Mutations in a minibinder against an HTH arsR-type domain-containing protein

The target was an HTH arsR-type domain-containing protein from Pseudomonadota.

Target sequence: MKTNEIAKILAELGNETRLEIFRLLVKVGMPGISIGEIGKRMSLPASTLAFHLKGLMAAELITQEKSGRTVMCCANLSTLTYVIHVLATECCIEQKELVND

Starting binder sequence: DSYADAFYMIYQLFEKSEDKEEFAEALKEFMEDFIKEGDDPYELLSEIDKSIKQLEEEAKNDPDAKEYLKKVYKIKKILEKVIEELENQ

The two are predicted to dock like this:
Amino acid sequence: MKTNEIAKILAELGNETRLEIFRLLVKVGMPGISIGEIGKRMSLPASTLAFHLKGLMAAELITQEKSGRTVMCCANLSTLTYVIHVLATECCIEQKELVND
Amino acid sequence: DSYADAFYMIYQLFEKSEDKEEFAEALKEFMEDFIKEGDDPYELLSEIDKSIKQLEEEAKNDPDAKEYLKKVYKIKKILEKVIEELENQ
Repeated sequence: MKTNEIAKILAELGNETRLEIFRLLVKVGMPGISIGEIGKRMSLPASTLAFHLKGLMAAELITQEKSGRTVMCCANLSTLTYVIHVLATECCIEQKELVND
Repeated sequence: DSYADAFYMIYQLFEKSEDKEEFAEALKEFMEDFIKEGDDPYELLSEIDKSIKQLEEEAKNDPDAKEYLKKVYKIKKILEKVIEELENQ
């Protein structure tokens, strides 16, 4: 995963409103909650909420499932876990000792 | 009771449409069903106006919010025309 891809994912969570939405969805777990319920719990107007959900979706930090007039949202922890894992596995690789024959 | 799901769907219609006329036709059809199901188009406009106030503040420091807000203004203008047309039927 390239630095710019990681930066885009982390930048979405750098917004306080999107971070709070993400934290709410993490706490809720499966099967998620509707966009309407997110708006109620966060006290967010409709198009403001849509803006933030669009950003989270683009970063694959949430998933959505439509059912009629309702859109259910769930956190996608795999995206965040993968970013953290990639960065953490780079720890100390320059401290490798020289390979001897 | 939240119109957030409705606006999200309207926004998706806007993104899918090739031009203003195609969007207006799709939006009119959507709004006919919205009204028939007992939902209030003026409450939807009120929710959009609240969002615009918040987005204008975010747009000061967020280029993505600024670009999104341009789309919200366009959606609102077309939505107002569609609501007026439906009231005259």

All structures were computed, and every statement about binding is a prediction drawn from scoring a modeled interface, not a measurement.

The first candidate carried the binder mutation Ser2Asn, which was predicted to boost binding. In the loop before helix 1, serine had simply rested against target Gly36, whereas asparagine hydrogen-bonded to its backbone, probably helped by the amide's longer reach. Binder Asp5 also gained contact with target Thr70, while binder Gln12 lost its hydrogen bond to target Lys66. This candidate became the reference, the design on which further mutations were made and judged.

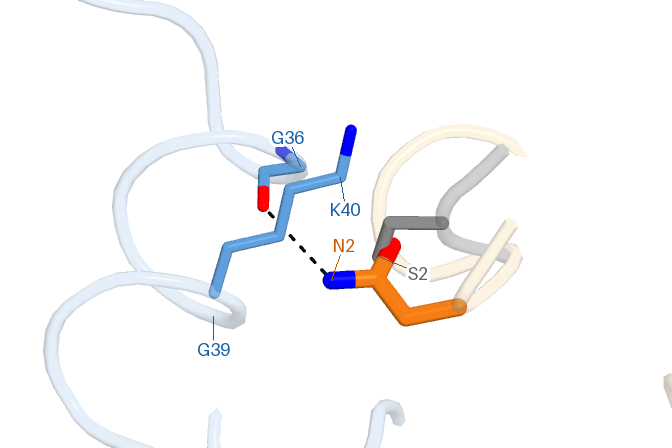
Ser2Asn beside target Gly36, Gly39 and Lys40, with the old side chain in gray, the new one in orange and target residues in blue. The close-ups each come from a single predicted structure, whose polar contacts are dashed; some don't hold up in repeat predictions, and the text doesn't count them.

With Tyr11His in helix 1 and Glu37Asp in helix 2, the design was expected to be a much weaker binder. Tyrosine had lain against target Lys54, which the smaller histidine scarcely reached, while aspartate preserved the salt bridge to target Arg69. Binder Lys71 also came near the like-charged target Lys54. Poorer packing and repulsion around that lysine may explain the decline, although the mutations were not separated here.

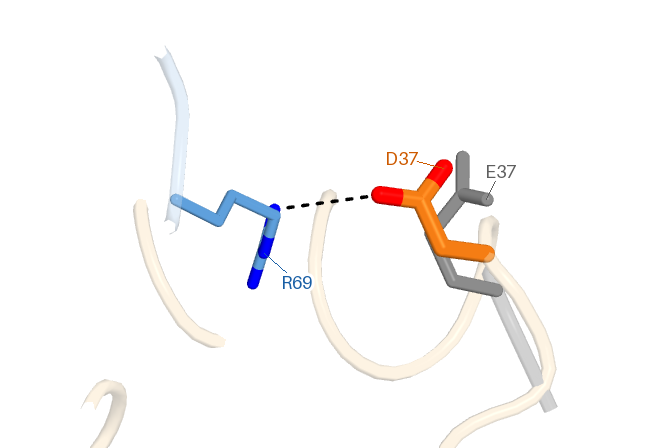
Glu37Asp next to target Arg69.

Met9Leu in helix 1 and Tyr68Phe in helix 4 together gave a candidate that was superior by the score. Methionine had touched target Arg69 and Thr70; the branched leucine settled among Lys66, Arg69 and Val71. Phenylalanine, lacking a hydroxyl, gave up tyrosine's contact and backbone hydrogen bond with target Ser47, but kept Phe51 and added Ala50 and Lys54. Better nonpolar packing at either site could account for the gain. Both mutations entered the reference.

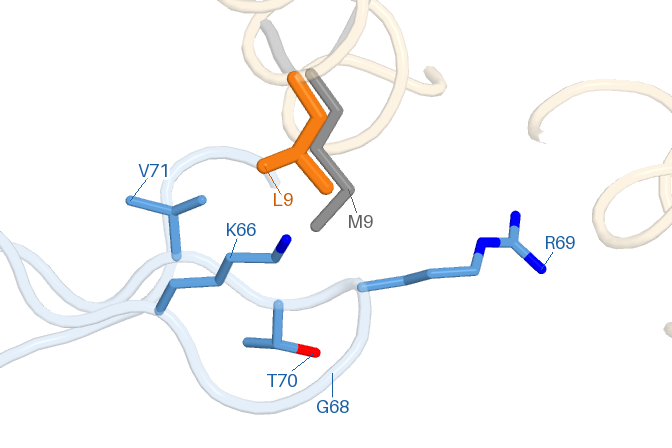
Met9Leu among target Lys66, Arg69, Thr70 and Val71.

Combining Phe7Met in helix 1 with Ser51Val in helix 3 made the design far less likely to bind, by the model. In the reference, Phe7 covered target Ala46, Ser47 and Ala50, and Ser51 hydrogen-bonded to the target backbone at Ala46, Ser47 and Thr48. The candidate could not be placed reliably, so its contacts were unknown. Losing the flat ring, the hydroxyl or both was a plausible cause.

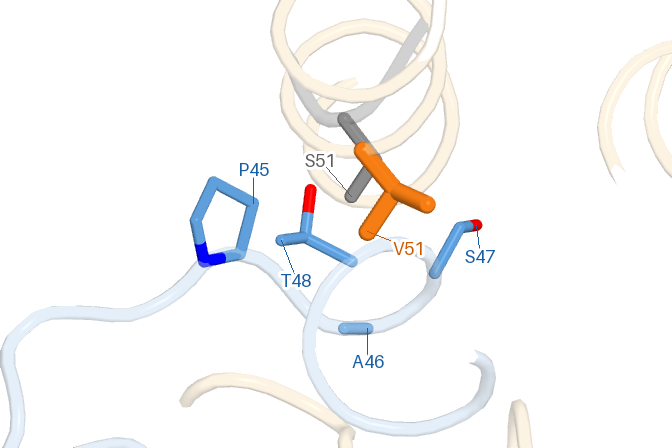
Ser51Val, superimposed on the earlier design's pose, near target Pro45, Ala46, Ser47 and Thr48.

Phe7Tyr alone left predicted binding about the same. The ring still met target Ala46, Ser47 and Ala50, and the added hydroxyl found no hydrogen-bond partner on the target, suggesting that the ring was the useful part. The reference kept phenylalanine.

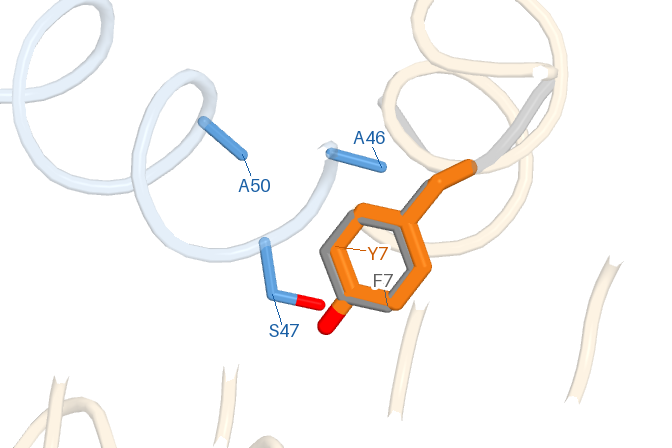
Phe7Tyr with target Ala46, Ser47 and Ala50.

The helix 1 pair Phe7Asn and Leu9Ala was predicted to diminish binding sharply. Asparagine hydrogen-bonded to target Ser47 but no longer reached Ala50, and alanine retained none of leucine's steady contacts. Binder Asp5 also lost its contact with target Ile35 and its bond to the Val71 backbone. The new polar bonding apparently could not make up for the missing hydrophobic bulk.

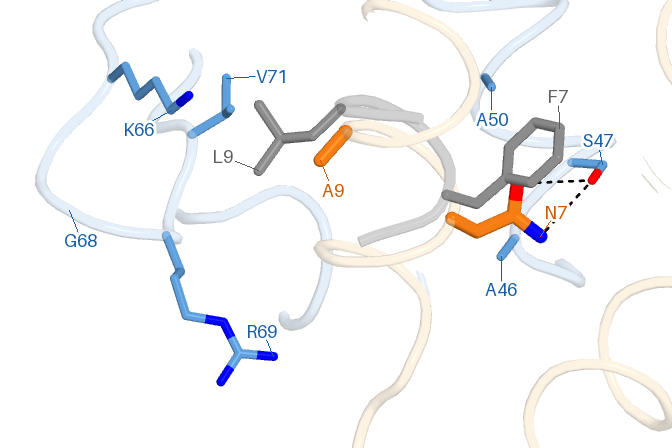
Phe7Asn and Leu9Ala with target Ala46, Ser47, Ala50, Lys66, Arg69 and Val71.

A candidate bearing Asp33Tyr in helix 2 and Ser51His was far inferior by the score. No dependable arrangement of the complex emerged. Since binder Asp33 had only grazed target Arg69, the likelier cause was the bulky histidine ring replacing a small serine held close to the target backbone.

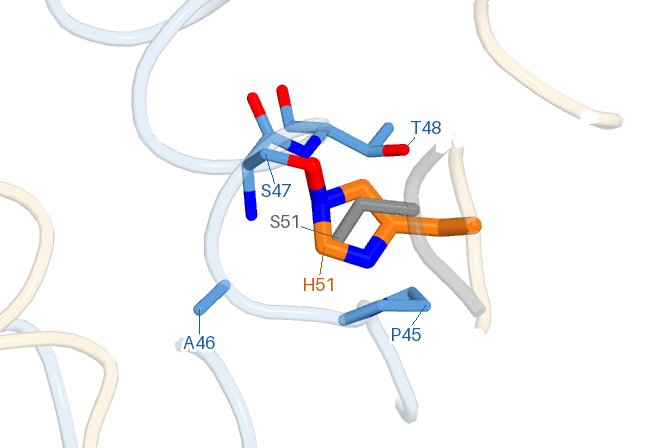
Ser51His near target Pro45, Ala46, Ser47 and Thr48.

Phe34Leu in helix 2, together with Ser51Leu, was expected to yield a much weaker binder. Again the binding geometry was too uncertain to read. Binder Phe34 had made only glancing contact with target Arg69, so suspicion fell on position 51, where a leucine side chain cannot form serine's hydrogen bonds.

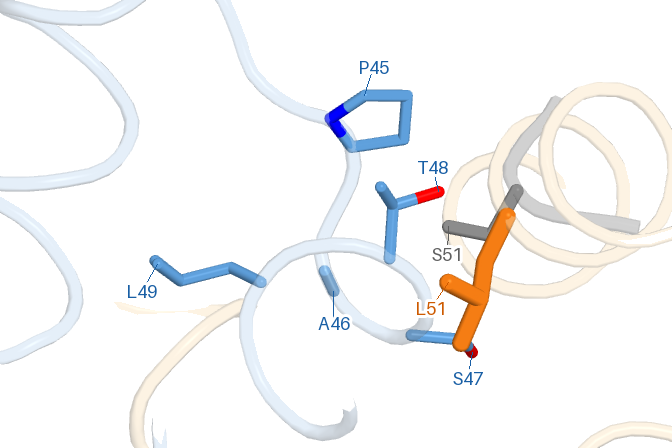
Ser51Leu, overlaid on the earlier design's pose, with target residues Pro45 through Leu49.

Phe34Gln made little difference to predicted binding. Glutamine turned the marginal contact with target Arg69 into a hydrogen bond, perhaps one worth little in competition with water. The mutation was not kept, but tolerance at this position strengthened the case against Ser51Leu in the preceding pair.

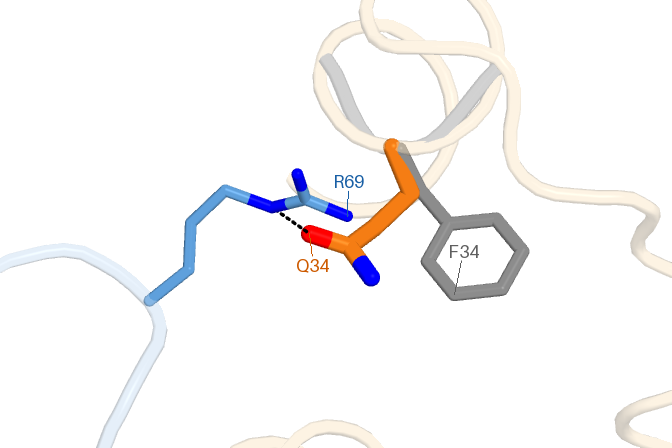
Phe34Gln beside target Arg69.

On its own, Glu37Asp was about level with the reference by the score. Glutamate had hardly engaged target Arg69 in this reference, and aspartate formed a salt bridge to it without evident benefit. Glutamate was retained. The result pointed to Tyr11His as the costly half of the earlier pair, although the reference had since changed.

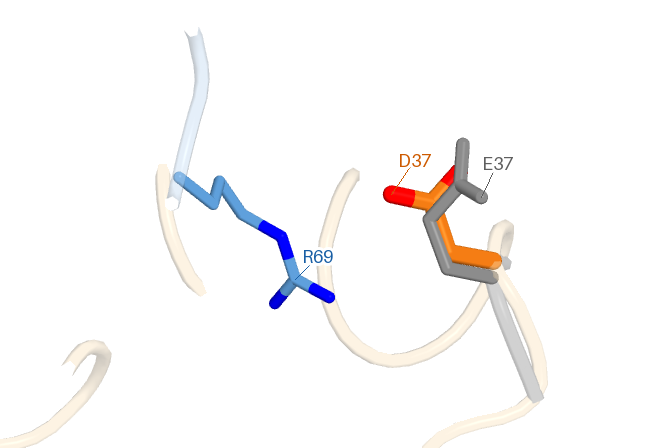
Glu37Asp with target Arg69.

After Gln54Glu in helix 3 and Lys70Glu in helix 4, the design was about as likely to bind as before, by the model. Binder residue 54 exchanged its hydrogen bond and packing with target Thr48 for contact with Pro45, and binder Glu58 switched hydrogen-bond partners from target His52 to Asn15. These trades may have canceled out. Binder position 70 had no lasting target contact with either charge. Neither mutation was adopted.

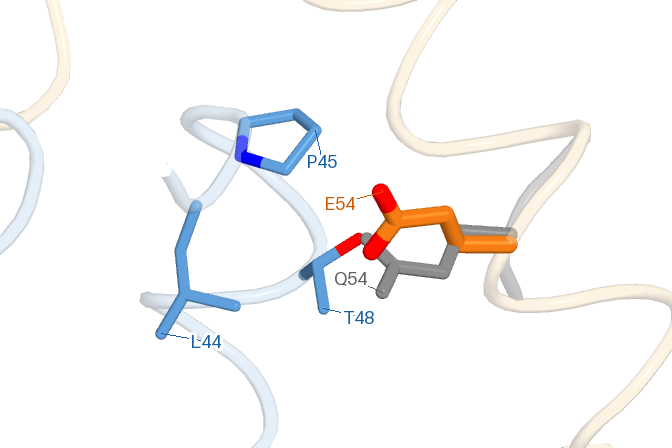
Gln54Glu near target Leu44, Pro45 and Thr48.

Tyr8Trp in helix 1 and Ala65Glu in helix 4 were jointly predicted to boost binding. Tyrosine had contacted target Ile35, Ala50 and Gln64. Tryptophan kept Ile35, Ala50 and the hydrogen bond to Gln64 while extending to Leu53, Lys54, Met57 and Val71. Its broad indole, with one hydrogen-bond donor, seemed well suited to this largely hydrophobic patch. Binder Gln12 also bonded to target Gln64, and binder Phe30 met target Arg69. Position 65 touched target Phe51 before and after, so the contacts changed more at position 8, but neither mutation's contribution was isolated. Both were carried into the reference.

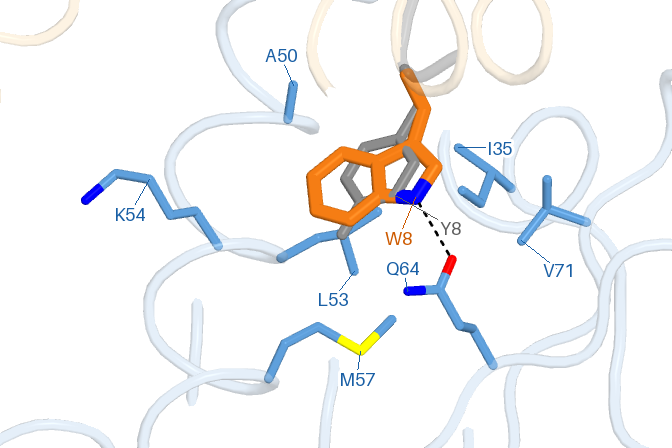
Tyr8Trp among target Ile35, Ala50, Leu53, Lys54, Met57, Gln64 and Val71.

The candidate with Trp8Ile and Phe68Ile was far less likely to bind, by the model. It had no trustworthy placement on the target. Both rings had leaned on target Ala50 and Lys54, and the shorter, beta-branched isoleucines presumably could not cover the same surface.

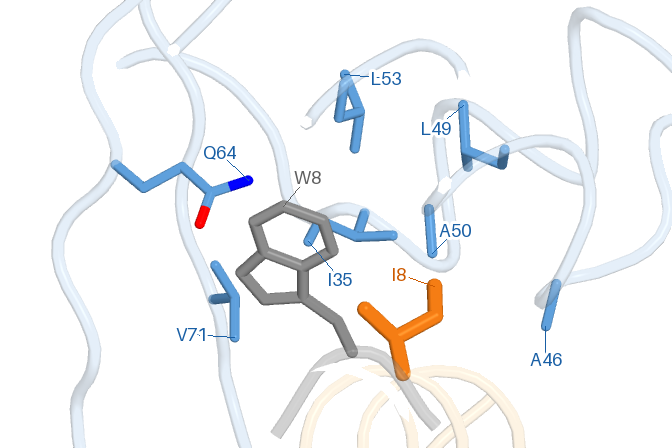
Trp8Ile with target Ile35, Ala50, Leu53, Gln64 and Val71.

As a single mutation, Ser51Leu was predicted to diminish binding greatly. Leucine touched target Ala46 and Ser47, but serine's hydrogen bonds to their backbone were gone. Binder Ala4 and Phe7 also lost contact with target Ala46, and binder Asn2 lost its bond to target Gly36, as though the larger side chain had pushed the partners apart. A need for a small hydrogen-bonding residue would fit the valine and histidine candidates too.

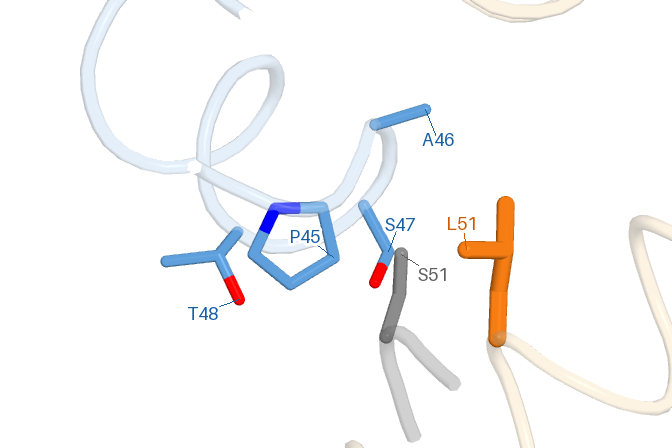
Ser51Leu beside target Pro45, Ala46, Ser47 and Thr48.

Asp5Glu and Leu9Gln, both in helix 1, were expected to give a weaker binder. Glutamate preserved aspartate's bonds to the backbone of target Gly36 and Val71. Glutamine still touched target Val71 but replaced leucine's packing against Lys66 and Arg69 with hydrogen bonds, and binder Gln12 lost its bond to target Gln64. Position 9 may be better served by nonpolar contact with those long basic side chains, though a cost from the longer acid could not be excluded.

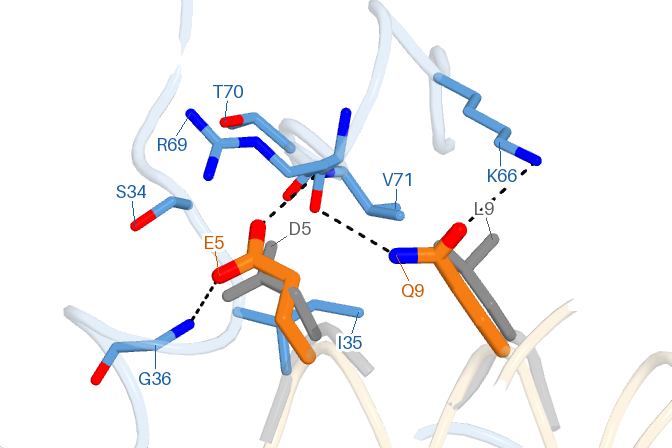
Asp5Glu and Leu9Gln with target Ile35, Gly36, Lys66, Arg69, Thr70 and Val71.

Asp39Met, in the loop after helix 2, combined with Glu65Asn to give a markedly inferior candidate by the score. Methionine lost aspartate's salt bridge to target Arg69 and made no stable contact in its place, while asparagine stayed against target Phe51. The broken charge pair was the most visible explanation, but each mutation removed a negative charge and either could have contributed.

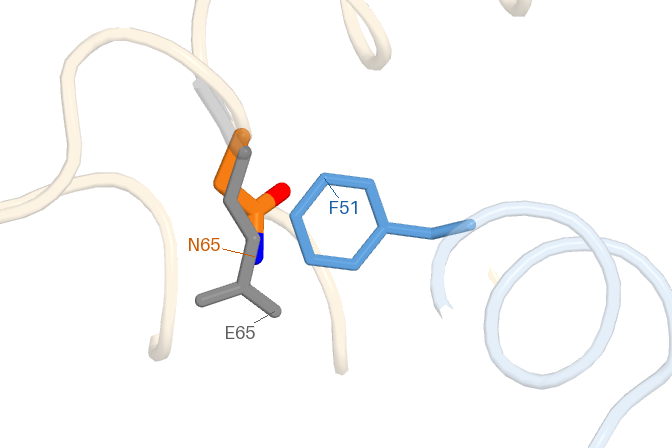
Glu65Asn next to target Phe51.

Val72Asp in helix 4 was predicted to leave binding essentially unchanged. Valine's packing against target Ser47 became a hydrogen bond, which may have just repaid the cost of drawing a carboxylate out of water. The reference kept valine.

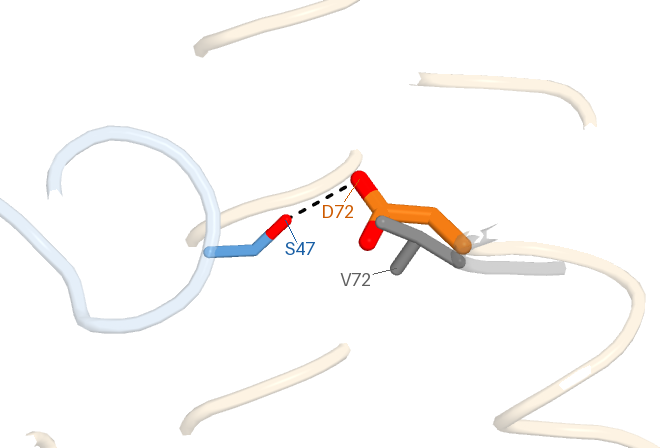
Val72Asp beside target Ser47.

The best design overall thus carried Ser2Asn, Tyr8Trp, Met9Leu, Ala65Glu and Tyr68Phe. It was expected to be a much stronger binder than the starting design, and its interface was modeled with confidence.

Final binder sequence: DNYADAFWLIYQLFEKSEDKEEFAEALKEFMEDFIKEGDDPYELLSEIDKSIKQLEEEAKNDPDEKEFLKKVYKIKKILEKVIEELENQ

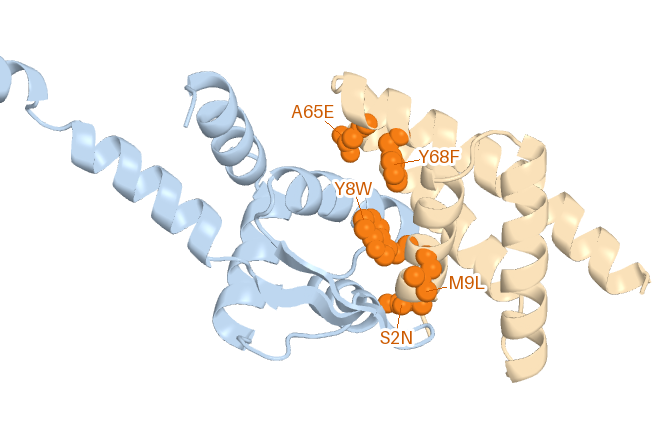
The whole final complex, with the target in pale blue, the binder in pale orange and side chains that differ from the start as orange spheres.

Taken together, the predictions favored a binder that covered the target's surface around Ala50 with aromatic rings: phenylalanine or tyrosine at binder position 7, tryptophan at 8, phenylalanine at 68 and probably tyrosine at 11, against target Lys54. They also favored leucine at 9, beside target Lys66, Arg69 and Val71, although most of these preferences rested on paired mutations. The clearest polar preferences involved the target backbone, with binder Ser51 bonding at Ala46 and Ser47 and binder Asn2 at Gly36. The best design also kept Asp5 on the backbone of target Gly36 and Val71, and Asp39 paired with target Arg69. The predictions argued against bulky or nonpolar residues at 51, smaller replacements for the rings, small or polar residues at 9 and, tentatively, removal of the acid at 39. New polar contacts from binder positions 34, 37 and 72 were tolerated but brought no predicted gain.